# Designing a nanobody against a Chloroflexota peptidase A2 domain

This site asks a binder to cover hydrophobic side chains on β-strands while accommodating the backbone polar groups and basic residues around them. It belongs to a peptidase A2 domain-containing protein from a Chloroflexota bacterium, and the sequence shown may be just one domain of that protein.

Target sequence: MKTVATFEYLPRLDSDFGFSYETKITVTFVHKARRLETIAFLDSGADITVLPYRIGARLGLILSEGNKIEFATATGNRFVLSVHQIGLKIGESDFAIVRIGWAQTDEVEMLIGRLDVFNHFTFEFNHNKQEIRVKQ

Starting nanobody: QVQLVESGGGLVQPGGSLRLSCAASRSISSFLTVGWYRQAPGKERESVASHYRSLGSGYADSVKGRFTISRDNAKNTVYLQMNSLKPEDTAVYYCTTYDDDEMEDSWGQGTQVTVSS

Numbering runs sequentially along each chain and follows no antibody scheme. All structures and effects described here are computed, and none has been confirmed by experiment.

In the starting model, the binder's CDR2 lies against target V30, F95 and I97, while its CDR3 meets target K32 and A33. Framework residues hydrogen-bond to target N67, Q85, N119 and H120. Each variant makes one substitution in the working design, the best sequence so far, and is compared with it.

1. G58S, in CDR2, sharply reduces predicted binding. The glycine only grazes target F95 and I97, and with serine the model finds no reliable binding arrangement. One inference is that the backbone passes too close to the target to leave room for a side chain.

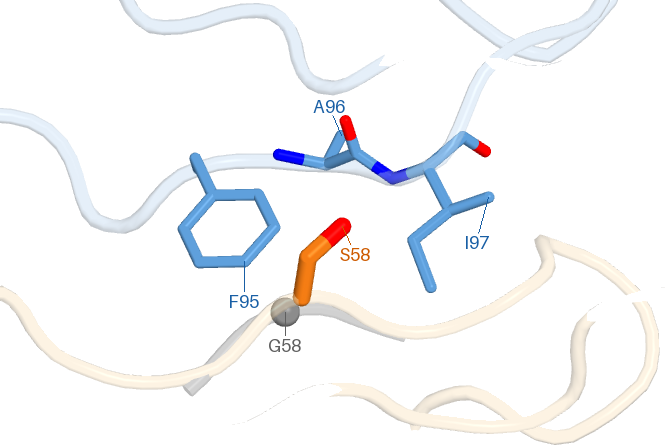
G58S is overlaid on the earlier design's pose near target F95, A96 and I97, with the old residue gray, the new one orange and target residues blue. Throughout, dashed lines are the polar contacts of just the one model drawn; a bond that most other predictions lack is treated as absent in the text.

2. G58R is strongly disfavored by the calculation. It puts a long, charged side chain where glycine skims hydrophobic target F95 and I97, and the complex becomes uncertain. Since even small, neutral serine is disfavored, crowding or lost backbone flexibility seems a likelier cause than charge.

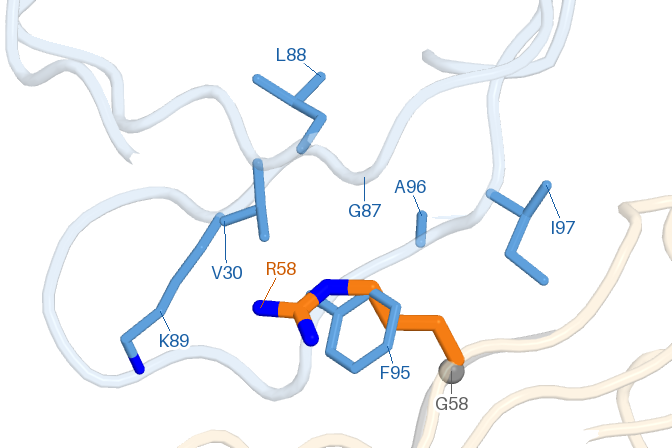
G58R is laid onto the earlier pose near target V30, F95 and I97.

3. With Y52K, in CDR2, predicted affinity falls steeply. The tyrosine rests against target V30 and F95 and hydrogen-bonds to the backbone of target K32, whereas the lysine variant cannot be placed with confidence. A flexible, charged chain is probably a poor replacement for a ring on this nonpolar patch.

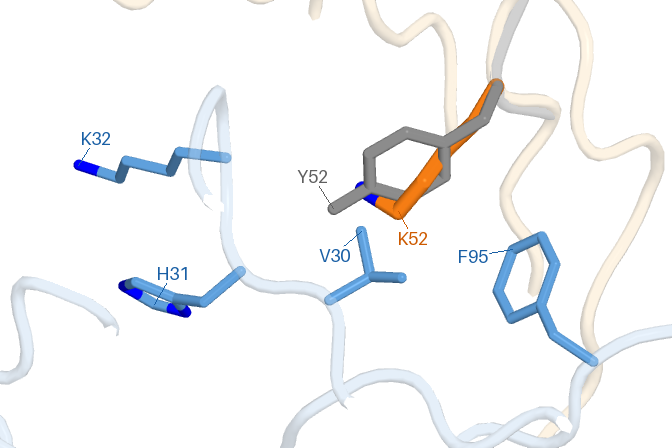
Y52K is shown on the earlier pose with target V30, H31, K32 and F95.

4. S57T, in CDR2, greatly improves predicted binding and joins the working design. Serine brushes target D94 and F95, and threonine only brushes F95, so local contacts do not explain the gain. Elsewhere, binder T33 now lies against target K32, binder S47 against target Q85 and binder Y52 against target G87, while binder L32 leaves target A33. The effect may be indirect, through a shift in how this particular sequence sits on the target.

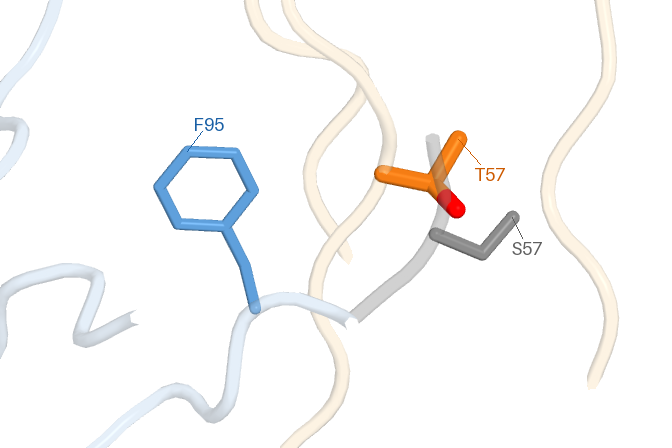
S57T appears beside target F95.

5. Y98I, in CDR3, makes the nanobody much less likely to bind, by the model. The tyrosine lies against target K32 and A33, and no dependable complex emerges with isoleucine. A broad ring can cover the hydrocarbon stem of a lysine, which a shorter, branched side chain may be unable to do here.

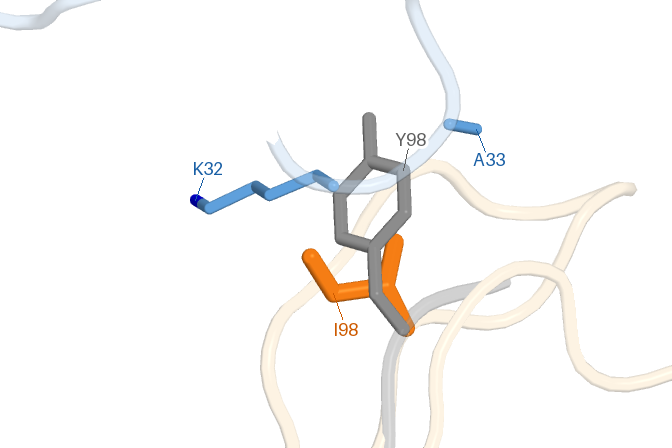
Y98I is superimposed on the earlier pose beside target K32 and A33.

6. Y59D, in CDR2, greatly reduces predicted binding. The main-chain hydrogen bond with target I97 survives, and the aspartate adds hydrogen bonds to target H120. However, among other shifts, binder T33 loses its hold on target K32 and binder S47 stops packing against target Q85. The new bonds may not repay those losses or the cost of stripping water from a carboxylate.

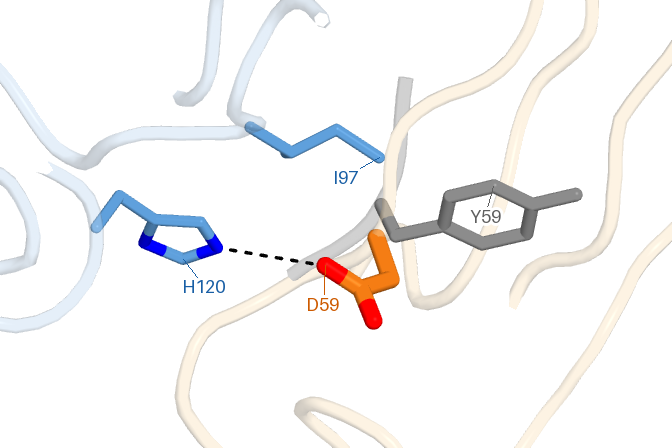
Y59D is drawn with target I97 and H120.

7. S50H, in CDR2, is heavily disfavored by the calculation. Serine makes only glancing contact with target I97, and the histidine variant has no well-defined position on the target. A residue with little contact may still occupy a space too tight for a ring.

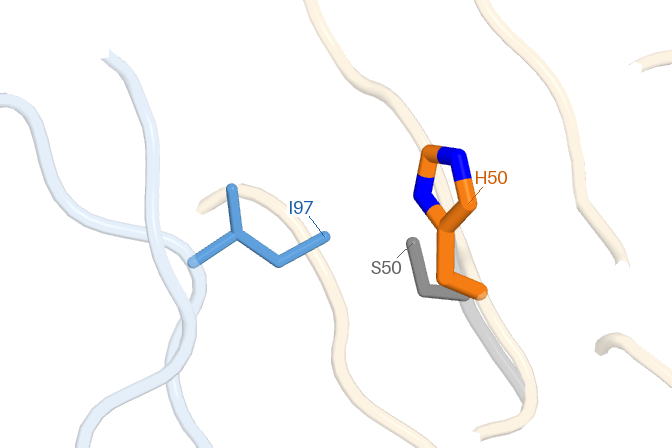
S50H is laid onto the earlier pose next to target I97.

8. With S50L, predicted affinity falls sharply. Leucine is a chemical match for target I97, which the serine scarcely reaches, yet the model gives no trustworthy complex. Taken with histidine, this suggests that size matters more than polarity at binder position 50.

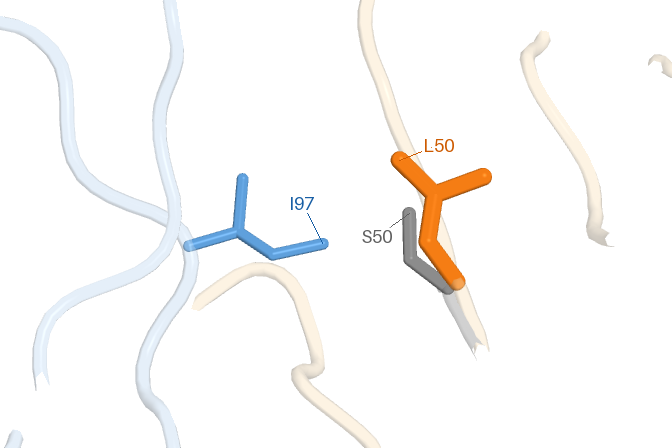
S50L is overlaid on the earlier pose beside target I97.

9. L55F, in CDR2, improves predicted binding and is carried forward with S57T. Going into this variant, the leucine rests only on target R35. Phenylalanine keeps that contact and also reaches target F95. Its flat ring plausibly suits a surface formed by an arginine and another aromatic side chain.

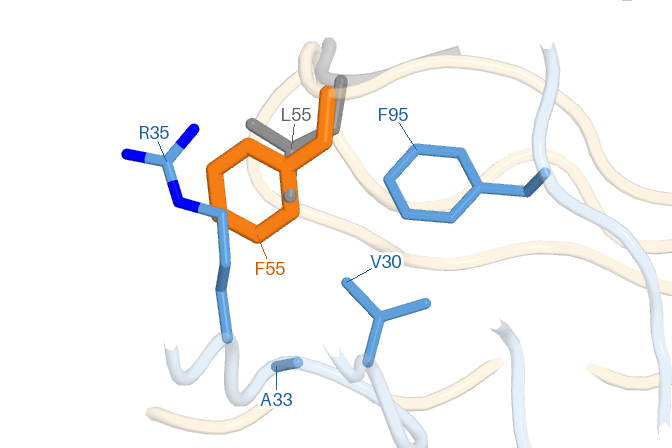
L55F is shown among target V30, A33, R35 and F95.

10. G58M leaves the design far less likely to bind, by the model. Glycine's light contact with target F95 and I97 gives way to an unresolved binding mode. Polar, charged and hydrophobic replacements are all disfavored, which points to a need for glycine's small size or its backbone freedom.

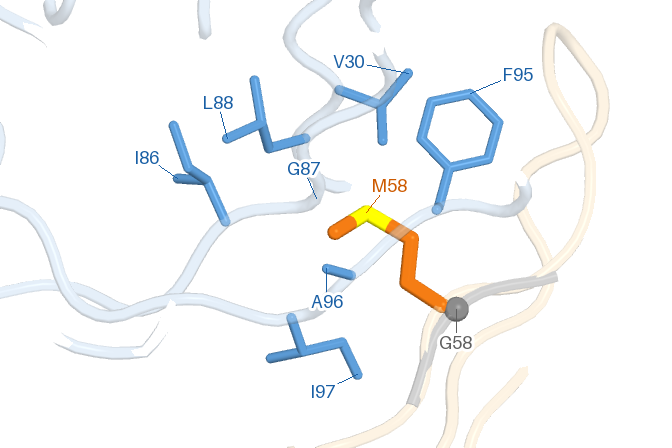
G58M is placed on the earlier pose near target V30, F95 and I97.

11. T33Q, in CDR1, reduces predicted binding. Threonine sits against target K32 and hydrogen-bonds to its backbone, while glutamine makes no consistent contact. Binder Y52 also shifts from target G87 to K32, and binder E44 loses its hydrogen bond to target N67. The shorter threonine probably holds its polar group at a better distance.

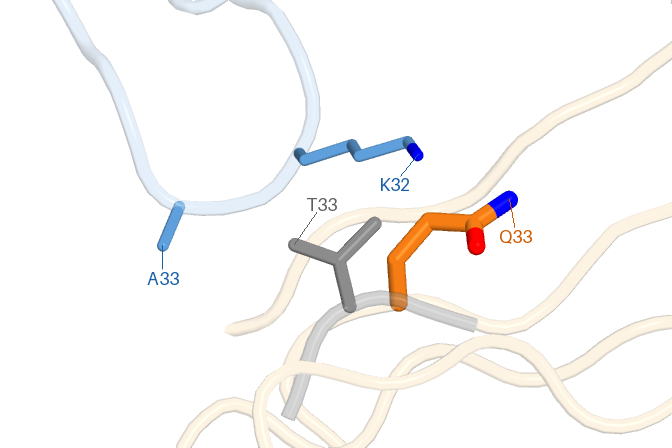
T33Q appears with target K32 and A33.

12. With F55W, predicted affinity rises, and tryptophan enters the working design. It retains phenylalanine's contacts with target R35 and F95 and extends over target V30, A33 and R34. The larger indole ring appears to bridge the hydrophobic patch and the neighboring arginine-bearing strand.

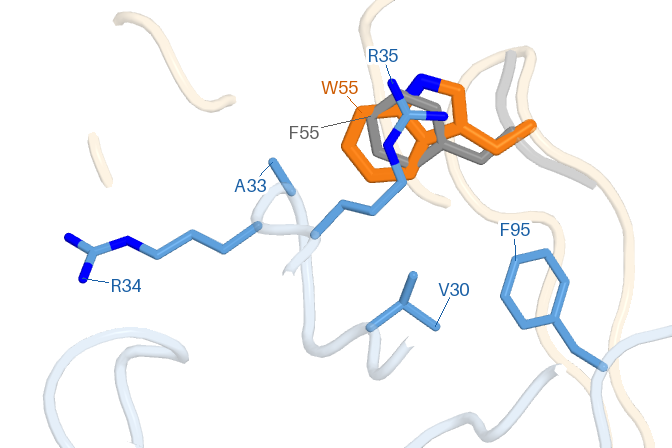
F55W is drawn with target V30, A33, R34, R35 and F95.

13. Y52D severely reduces predicted binding. In the working design, the tyrosine contacts target V30, G87 and F95 and hydrogen-bonds to the G87 backbone. Aspartate yields no credible placement, probably because it removes the ring and brings a charge to a nonpolar surface.

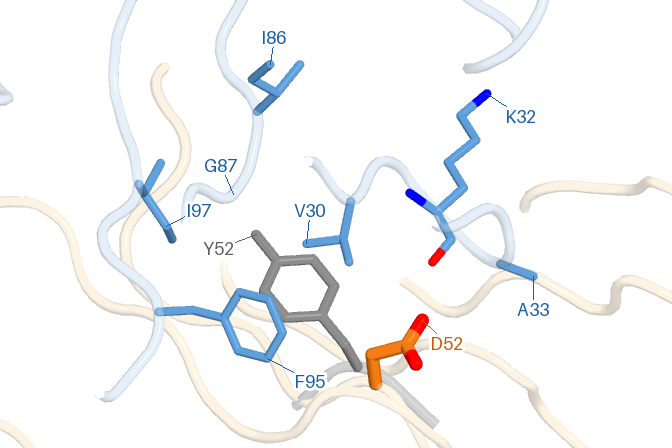
Y52D is superimposed on the earlier pose near target V30, G87 and F95.

14. W55V is strongly disfavored by the calculation. Of the surface that tryptophan covers, valine reaches only target F95. Binder Y52 also loses contact with target F95, and binder R53 loses its packing and hydrogen bond at target A33. Hydrophobicity alone seems insufficient here, and the large ring may also help position its neighbors.

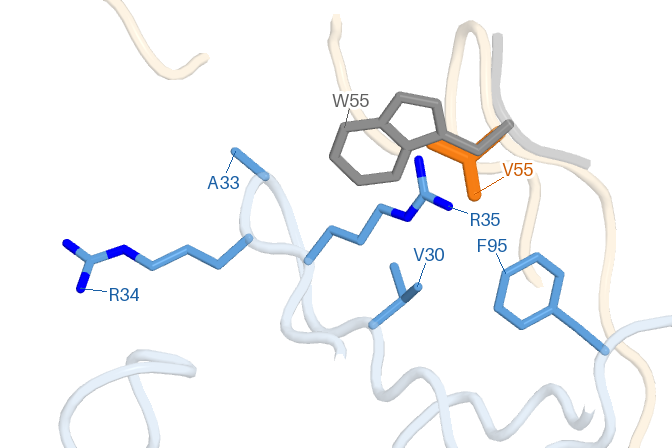
W55V is shown with target V30, A33, R34, R35 and F95.

15. M103L, in CDR3, leaves predicted binding essentially unchanged, and the working design keeps methionine. Both side chains merely skim target R34, consistent with a peripheral position where similar hydrophobic residues can be exchanged.

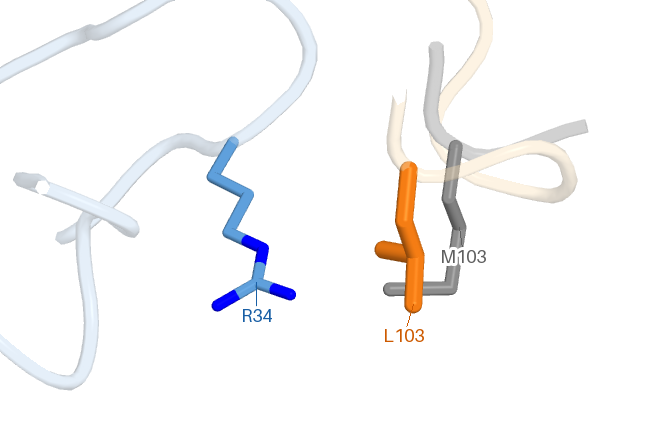
M103L appears next to target R34.

16. With Y52E, predicted affinity falls a long way. The tyrosine covers target V30, G87 and F95, but with glutamate the model settles on no clear complex. Lysine, aspartate and glutamate fare alike, so the likely problem is losing the ring or burying a charge of either sign.

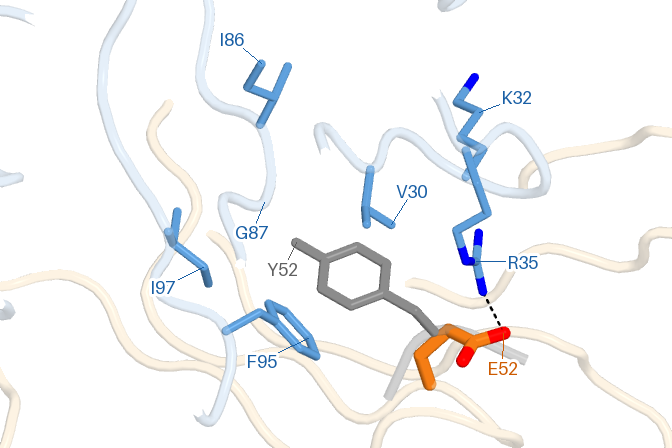
Y52E is laid onto the earlier pose near target V30, G87 and F95.

17. T57S has no appreciable effect on predicted binding, so threonine stays. Either residue now forms a main-chain hydrogen bond with target F95, which requires no particular side chain. This reverses the substitution of variant 4 without undoing its large gain. Perhaps, with binder W55 in place, the loop no longer depends on threonine to sit well.

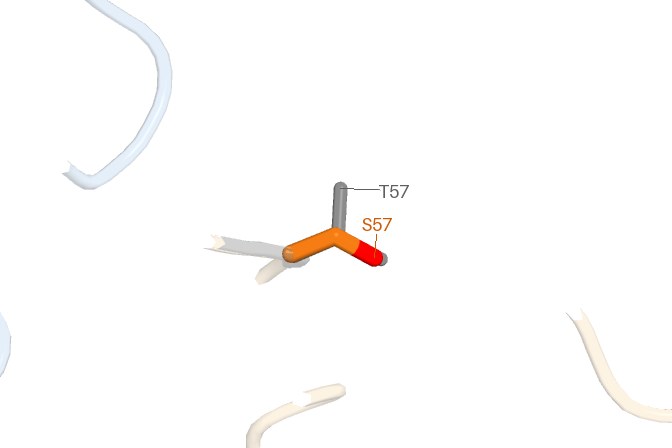
T57S is shown with no target residue near enough to be drawn.

The best design overall carries S57T and L55W, the latter reached by way of phenylalanine. Its predicted binding is greatly improved over the start, and its interface is modelled with confidence.

Final nanobody: QVQLVESGGGLVQPGGSLRLSCAASRSISSFLTVGWYRQAPGKERESVASHYRSWGTGYADSVKGRFTISRDNAKNTVYLQMNSLKPEDTAVYYCTTYDDDEMEDSWGQGTQVTVSS

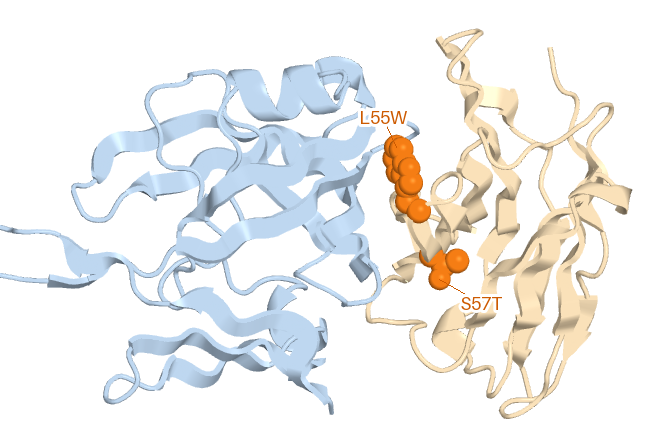
The whole final complex has the target in pale blue and the binder in pale orange, with the substituted side chains W55 and T57 as orange spheres.

For this target, the predictions favor aromatic side chains at binder positions 52, 55 and 98. Y52 covers target V30, G87 and F95, and Y98 covers target K32 and A33. At position 55, predicted affinity rises from leucine to phenylalanine to tryptophan, which spans target V30, A33 to R35, and F95.

Polar contacts surround these rings. Binder T57 and Y59 pair backbone to backbone with target F95 and I97. Serine serves about as well at 57 once W55 is present, while tyrosine is strongly preferred to aspartate at 59. Threonine is favored over glutamine at binder position 33, beside target K32. The salt bridge from binder D105 to that lysine and the framework's hydrogen bonds appear in both the starting and final models, though no variant tests those residues.

The predictions favor keeping glycine at binder position 58 and a small residue at 50. They disfavor charge at 52, aspartate at 59, and short, branched side chains in place of the rings at 55 and 98.